# Mutating a helical minibinder against the N-terminal domain of a Streptomyces primase/polymerase

## The starting design

The starting design was an 87-residue minibinder that rested two helices against the N-terminal domain of a bifunctional DNA primase/polymerase from Streptomyces. All structures and binding outcomes described here were estimated computationally, and none has been measured.

Target sequence: MNPTLTHTDADLSDLILGPLELGWLRPTGRVPDVLLAWENGALGEVPAGLAWDVVRLPTGVAYETVRRLRTARAPLGPVLATPLGVDFLVTPGSADGWDAPGSARLPDRTLVLLPHPDYFEPRHLGNRSWIVRPATGALTEGPALRDAYALARATAQTTR

Starting binder sequence: SNNLTPEQFLAQSTQRVKDVAKFLDMLKSKFGKNAIARKLLKKARKNHKQMQDAVKKFAKKPSQKLSNAYYDAFLQLKINGRRILKQ

This is the structural model for those sequences.
């Protein structure tokens, strides 16, 4: 209850604090737990498969994959650099049957460790950094990711 | 290529330090009698000073270490500010 804030006070608050966009996270049912973790400077823990699936690409190809998705104007969801590879949050079910070489769809219920969205490259927490920051509810589509990844792999092979 | 140049960082961070000062003054005015808010406001003013110090040092000798220190302090300020607004 903030009954004492004027319109001008609310505008100043929005200028400094900005909205923390949680549309991508809300369907997981984990927002309170993740916000508490972030307030304590910790990573949020969310099982894959609750609201989005996760495809992990090798770091060496992932940045070109992002570039190709942007060039194609494909919907691009959150993309997270981790010690184990680069995690793409994808539309549920859209990566079913994922078999692209060197990559994997993470099993359902695999815990995904999420830093606060302000930890984007080059800043990191727990060796994790957002390459594409979460914003609204937009997610990457599995088929588009597969196509972009295949092209990125082909580009890497021709330059080696 | 999404990173700010040193000049862009200085312009943006300098303006934000000024705007944060106004924000903290508003928080004191609206929540200054609440004991929990006073404790949080003390932390937020410390965060603000850390931001100011990082920007001042960056202006003399730009580095990623200093811009990171600024952003870390700003994140803590935002956390503390949101906590005050919940009072």
């Amino acid at each position: 209850m903030n009954p004492t804030l004027t319109h001008t006070d609310a505008d100043l608050s929005d200028l400094i604090l900005g909205p923390l966009e949680l549309g991508w996270l809300r369907p997981t049912g984990r927002v309170p737990d993740v916000l508490l973790a972030w307030e304590n400077g910790a990573l949020g823990e969310v099982p894959a498969g609750l609201a989005w699936d996760v495809v992990r690409l090798p770091t060496g190809v992932a940045y070109e994959t992002v570039r190709r998705l942007r060039t194609a104007r494909a919907p691009l969801g959150p993309v997270l650099a981790t010690p184990l590879g680069v995690d793409f949050l994808v539309t549920p079910g859209s990566a079913d049957g994922w078999d692209a070489p060197g990559s994997a769809r993470l099993p359902d219920r695999t815990l995904v460790l999420l830093p606060h969205p302000d930890y984007f490259e080059p800043r990191h927490l727990g060796n994790r950094s957002w390459i594409v920051r979460p914003a609204t509810g937009a997610l990457t589509e599995g088929p588009a990711l597969r196509d972009a990844y295949a092209l990125a792999r082909a580009t890497a092979q021709t330059t080696r | 290529s999404n990173n700010l140049t040193p000049e862009q960082f200085l312009a943006q961070s300098t303006q934000r330090v000024k705007d944060v000062a106004k924000f903290l003054d508003m928080l004191k005015s609206k929540f200054g009698k609440n004991a929990i808010a006073r404790k949080l406001l003390k932390k937020a003013r410390k965060n603000h000073k850390q931001m100011q110090d990082a920007v001042k040092k960056f202006a003399k000798k730009p580095s990623q270490k200093l811009s990171n220190a600024y952003y870390d302090a700003f994140l803590q300020l935002k956390i503390n500010g949101r906590r005050i607004l919940k009072q």

Helix 1 of the binder followed a largely hydrophobic helical stretch of the target. Binder F23 lay among target L12, S13, I16 and L17, while binder D19, V20 and K22 met target L15, I16 and L12, respectively. Further along, binder M26 touched target D9, and binder K30 formed a salt bridge with it.

Helix 3 extended from the same patch to more polar ground. Binder F74 lay against target I16, and binder K78 and R82 against target L17, with R82 also hydrogen bonding to the backbone of L17 and G18. Binder L75 met target H116, D118 and Y119, and binder Q64, Y71 and I79 reached target P122, R123 and E39, respectively. Salt bridges joined binder D72 to target R123, binder K78 to target D118, and binder R83 to target E39.

At each step, a script mutated the binder that ranked highest at the time, called the parent, and the variant was compared with it.

## Step 1: N80H

N80H was predicted to be helpful, and the variant became the parent. Neither asparagine nor histidine at this helix 3 position held a lasting contact with the target. Nearby, binder R82 gained a salt bridge to target D118 but lost its hydrogen bond to the target L17 backbone. Binder K86 replaced I79 against target E39, and binder L75 left target H116. These mixed changes offered no clear explanation for the gain.

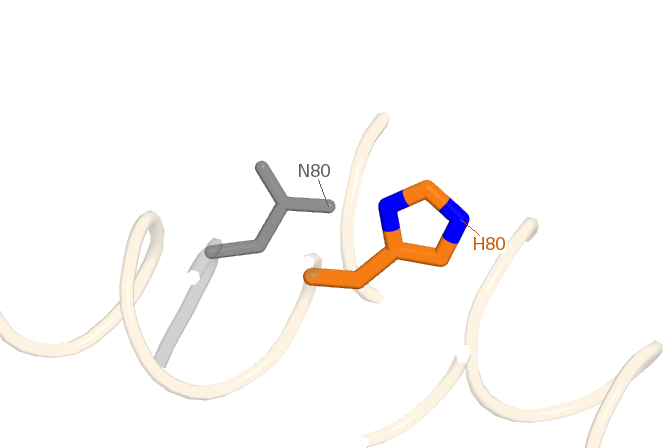
N80H, with the old side chain in gray and the new one in orange; target residues, blue in the close-ups, are too distant to appear here. Only one of the repeated predictions is pictured each time, with dashes for its possible hydrogen bonds; only those that persist from model to model count as bonds in the text.

## Step 2: K78R

With K78R, predicted affinity was lower, and lysine was retained. Arginine preserved the contact with target L17 and the salt bridge to target D118 and also reached target I16, while binder R82 recovered its hydrogen bond to the L17 backbone. The contacts therefore did not account for the decline, although the broader guanidinium group may have fitted less comfortably beside the hydrophobic patch.

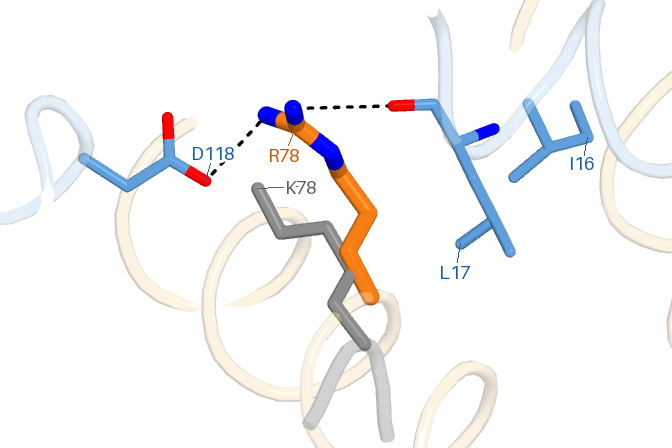
K78R beside target I16, L17 and D118.

## Step 3: L75M+L77I

The L75M+L77I variant was predicted to bind worse and was set aside. Methionine met target D118 and Y119 just as leucine had, whereas isoleucine at binder position 77 gave up a marginal contact with target I16. A more flexible side chain at 75 or a β-branched one within the helix at 77 could have been responsible, but the two effects could not be separated.

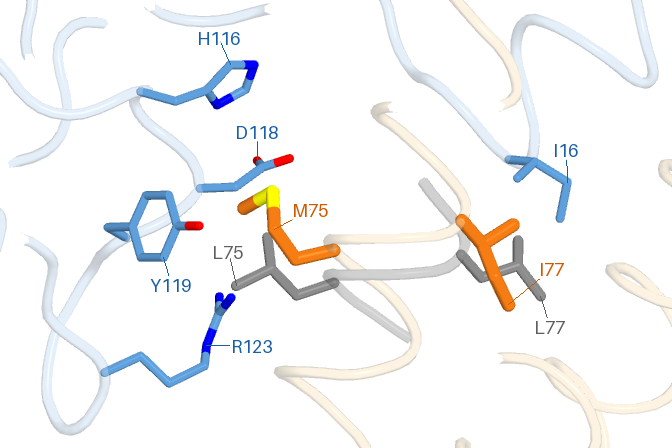
L75M+L77I with target I16, H116, D118, Y119 and R123.

## Step 4: K22L

K22L was expected to give a weaker binder, so the parent stayed unchanged. Both side chains lay against target L12, and pairing leucine with leucine brought no new partner. On helix 3, binder R82 lost its salt bridge to target D118 and binder K86 left target E39, while the contacts lost in step 1 returned. Lysine may have suited this position because it combines an aliphatic stem with a charged tip that can face solvent.

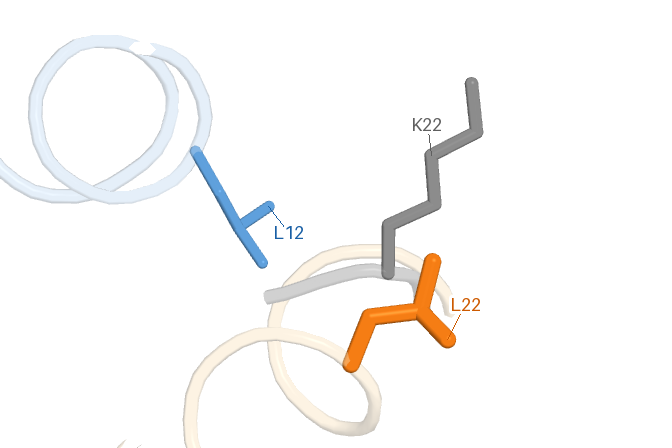
K22L next to target L12.

## Step 5: D72L

Predicted affinity was much lower with D72L, which was discarded. The aspartate on helix 3 had formed a salt bridge with target R123, whereas leucine only grazed target Y119. Removing the countercharge of that arginine was the likely cost, and the backbone hydrogen bonds that binder R82 gained to target L17 and G18 did not make up for it.

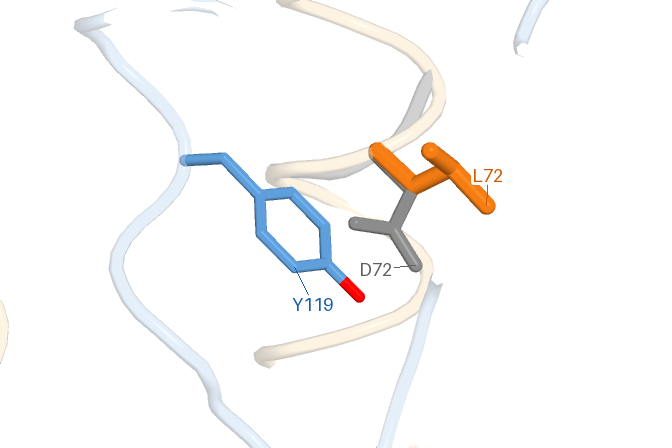
D72L near target Y119, with the old binder superposed on the new pose.

## Step 6: F23A

F23A was predicted to be very harmful and was not kept. The phenylalanine ring had covered target L12, S13, I16 and L17, and without it the binder could not be placed reliably on the target. A methyl group presumably left too much of this hydrophobic surface uncovered.

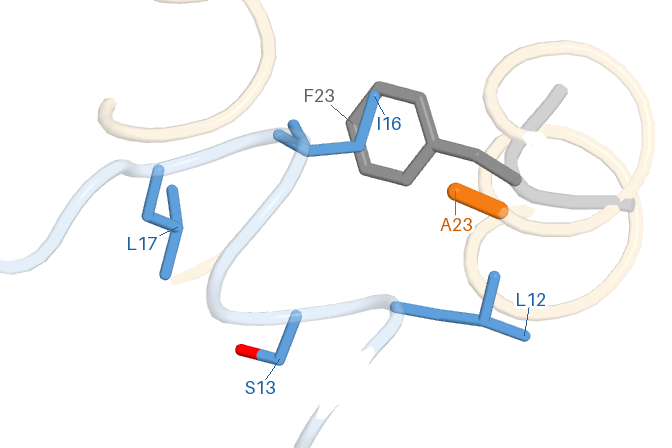
F23A among target L12, S13, I16 and L17.

## Step 7: N2E

The N2E variant was predicted to bind better and took over as parent, carrying N80H with it. Asparagine, in the binder's N-terminal loop, had only brushed target F120 and E121, and glutamate had no persistent partner on the target. No new contact explained the improvement.

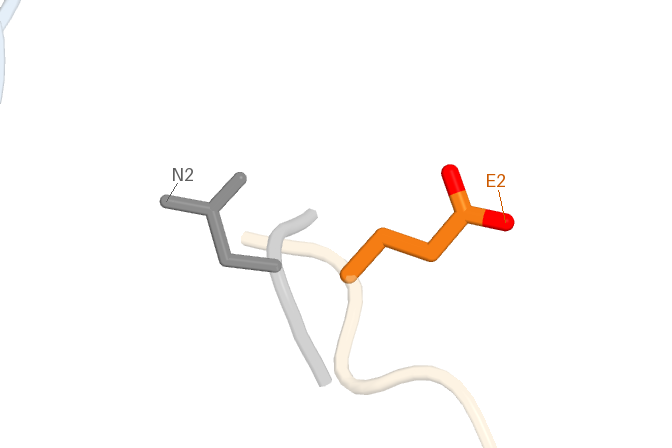
N2E, with the old binder superposed on the new pose and no target residue near enough to be drawn.

## Step 8: N68F+Q76F

N68F+Q76F was expected to produce a much stronger binder, and both mutations entered the parent. Binder N68 had been only loosely associated with target P122 and R123, but phenylalanine settled against both. Binder Q76 had lacked a regular partner, whereas F76 lay against target G41. Aromatic rings are well suited to proline, to the flat face of arginine and to the backbone that glycine leaves exposed, so either ring could have contributed.

The surroundings also adjusted. Binder L75 moved from target R123 to H116, binder I79 returned to target E39, and binder R82 exchanged its salt bridge with target D118 for a hydrogen bond to the G18 backbone. Binder K22 drew away from target L12.

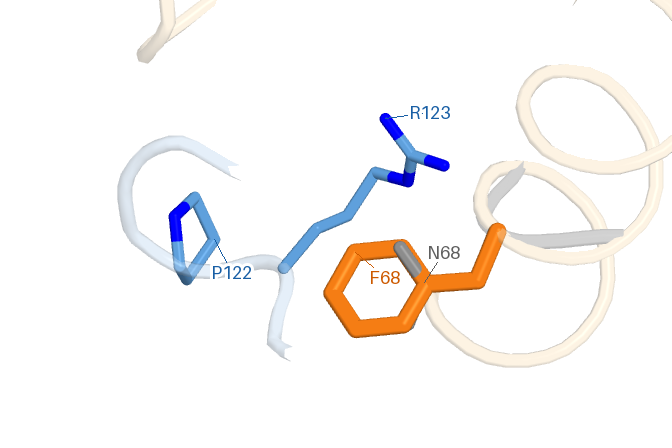
N68F with target P122 and R123, the old binder superposed on the new pose.

## Step 9: F76S+R82Q

The F76S+R82Q variant was predicted to bind far worse and was dropped. Serine removed the ring that had covered target G41. Glutamine replaced an arginine that had lain along target L17 and L20 and donated hydrogen bonds to the backbone of L17 and G18. No dependable arrangement of the complex emerged, and the loss could not be assigned to either mutation alone.

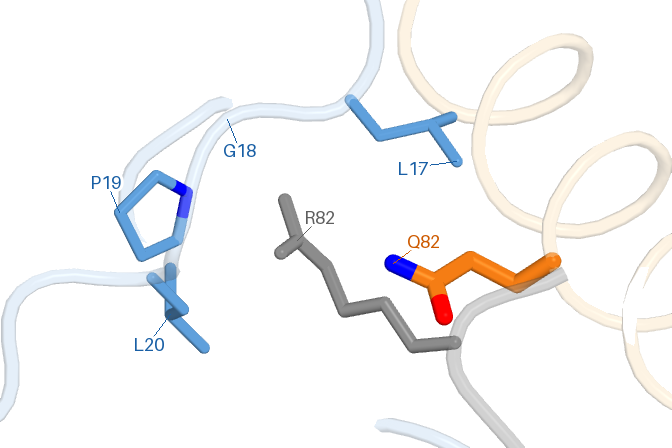
R82Q beside target L17, G18, P19 and L20.

## Step 10: D72N

D72N gave a much lower predicted affinity, and aspartate remained in place. Asparagine lost the salt bridge to target R123 and made only glancing contact with target Y119, although binder I79 newly reached target W38. Because asparagine is close to aspartate in size and shape, this result, together with D72L, pointed to the negative charge as the important property.

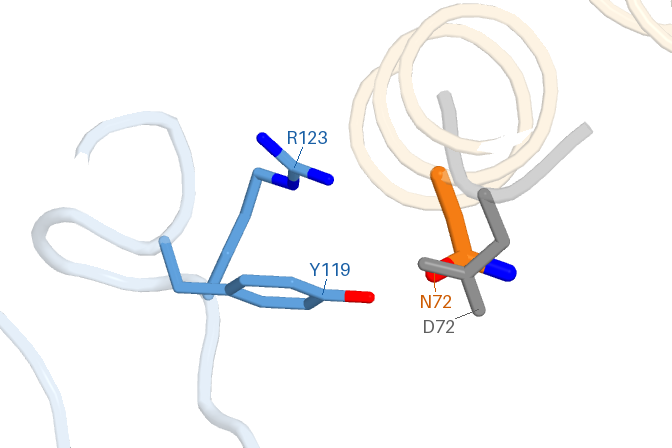
D72N with target Y119 and R123.

## Step 11: F23W+F74I

F23W+F74I was predicted to be strongly harmful and was not carried forward. Tryptophan kept the partners of F23 and added a hydrogen bond to target S13, but isoleucine at binder position 74 no longer held target I16. Although binder R82 gained a hydrogen bond to target H116, binder F68, L75 and F76 lost contact with target R123, H116 and G41, respectively. The larger ring at 23, the smaller side chain at 74, or both may have shifted the seating of helix 3.

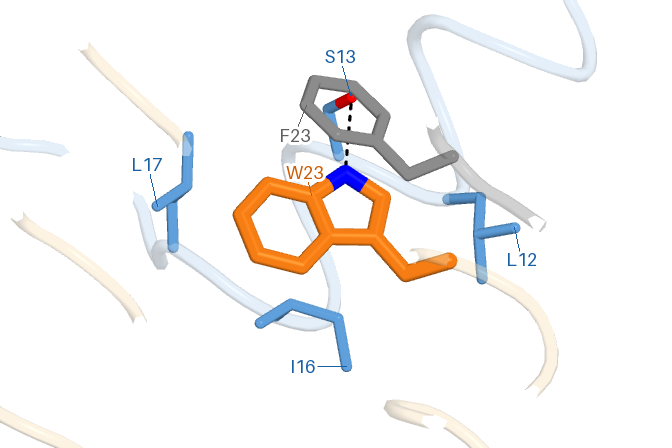
F23W among target L12, S13, I16 and L17.

## Step 12: K22G

The K22G variant was expected to be a far weaker binder and was rejected. In this parent, lysine only skimmed target L12, as did glycine, so the contacts explained little. Glycine tends to destabilize helices and may have loosened helix 1 directly beside binder F23. That would be a separate cost from the one seen with leucine, which favors helices.

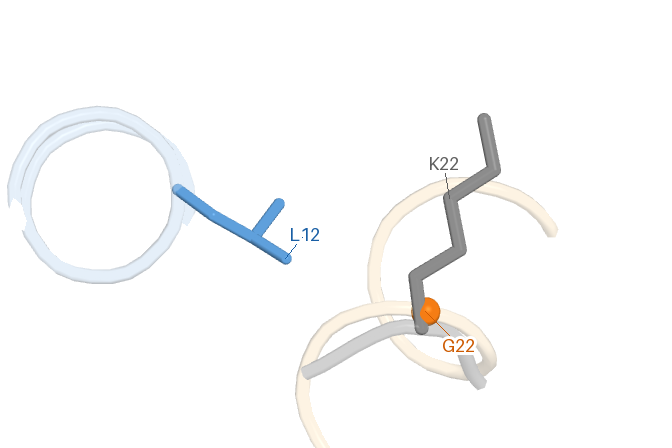
K22G next to target L12.

## Step 13: L75Q

With L75Q, the design was predicted to bind much worse, and leucine was kept. Glutamine stayed against target D118 but traded target H116 and Y119 for R123. Binder Y71 lost target R123, binder F76 lost target G41, and binder R82 lost its hydrogen bond to the target G18 backbone. A polar amide probably suited the histidine and tyrosine rings less well than a compact hydrophobic side chain.

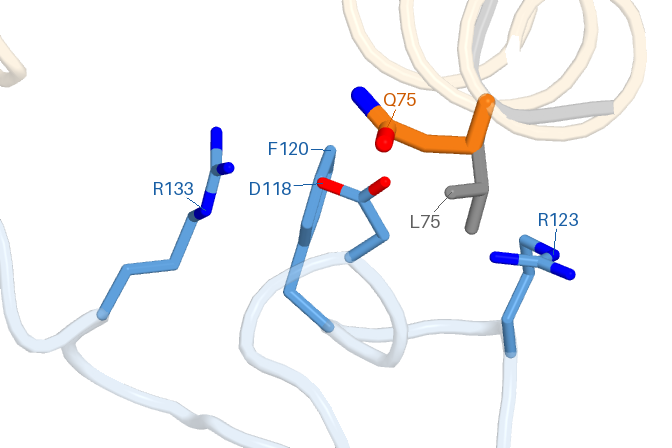
L75Q with target D118, F120, R123 and R133, the old binder superposed on the new pose.

## Step 14: F76I

F76I lowered predicted affinity sharply and left the parent unchanged. Isoleucine lost the contact with target G41 and came only faintly into contact with target W38 and E39. Hydrophobicity alone thus appeared insufficient here, perhaps because a short, branched side chain could not reach the glycine or lie flat on it.

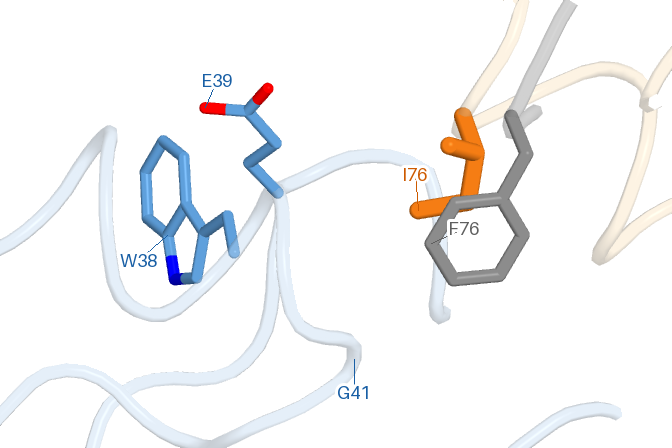
F76I near target W38, E39 and G41.

## Step 15: I79N

I79N was predicted to be highly harmful and was not adopted. Isoleucine had rested against target E39, and with asparagine the binder's position on the target became uncertain. Despite the charge of E39, the site seemed to need a nonpolar side chain, possibly to cover the glutamate's aliphatic portion.

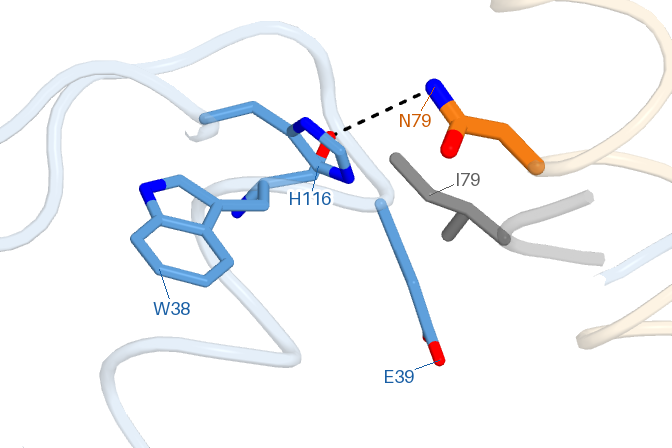
I79N near target W38, E39 and H116.

## The final design

The best design overall was the parent established in step 8, carrying N2E+N68F+Q76F+N80H. It was predicted to bind far better than the starting design, and its interface was modelled with confidence.

Final binder sequence: SENLTPEQFLAQSTQRVKDVAKFLDMLKSKFGKNAIARKLLKKARKNHKQMQDAVKKFAKKPSQKLSFAYYDAFLFLKIHGRRILKQ

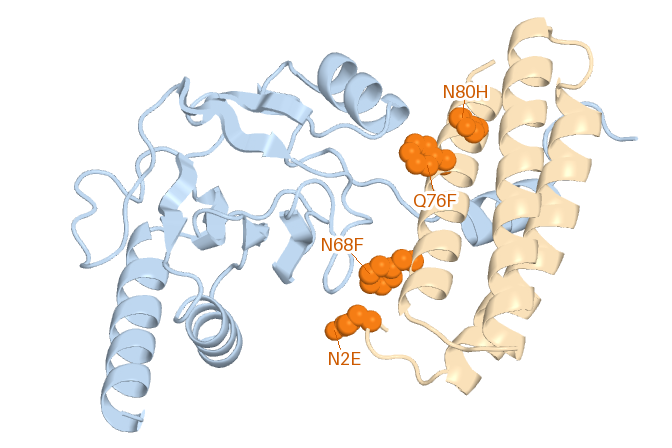
The final complex, with the target in pale blue, the binder in pale orange and the side chains that differ from the start as orange spheres.

## What this target wants from a binder

The predictions favored hydrophobic cover for the target patch around L12, I16 and L17, supplied by binder F23 with support from V20 and F74. Along helix 3, they favored leucine at 75 against target H116, D118 and Y119, isoleucine at 79 against target E39, and phenylalanines at 68, over target P122 and R123, and at 76, over target G41. Of these two added rings, only F76 was probed individually.

Among charged residues, the clearest preference was for a negative charge at binder position 72, opposite target R123. Lysine fared better than arginine at 78, and better than leucine or glycine at 22. Binder K30 and R83 paired with target D9 and E39, and binder R82 engaged the target backbone at L17 and G18, but none was mutated on its own. Binder E2 and H80 were favored without any lasting target contact.

The predictions argued against truncating binder F23, neutralizing D72, replacing F76 with isoleucine, placing polar amides at 75 or 79, and putting glycine at 22. Added contacts were not a reliable guide by themselves, since K78R and F23W+F74I both made new ones and were predicted to bind worse.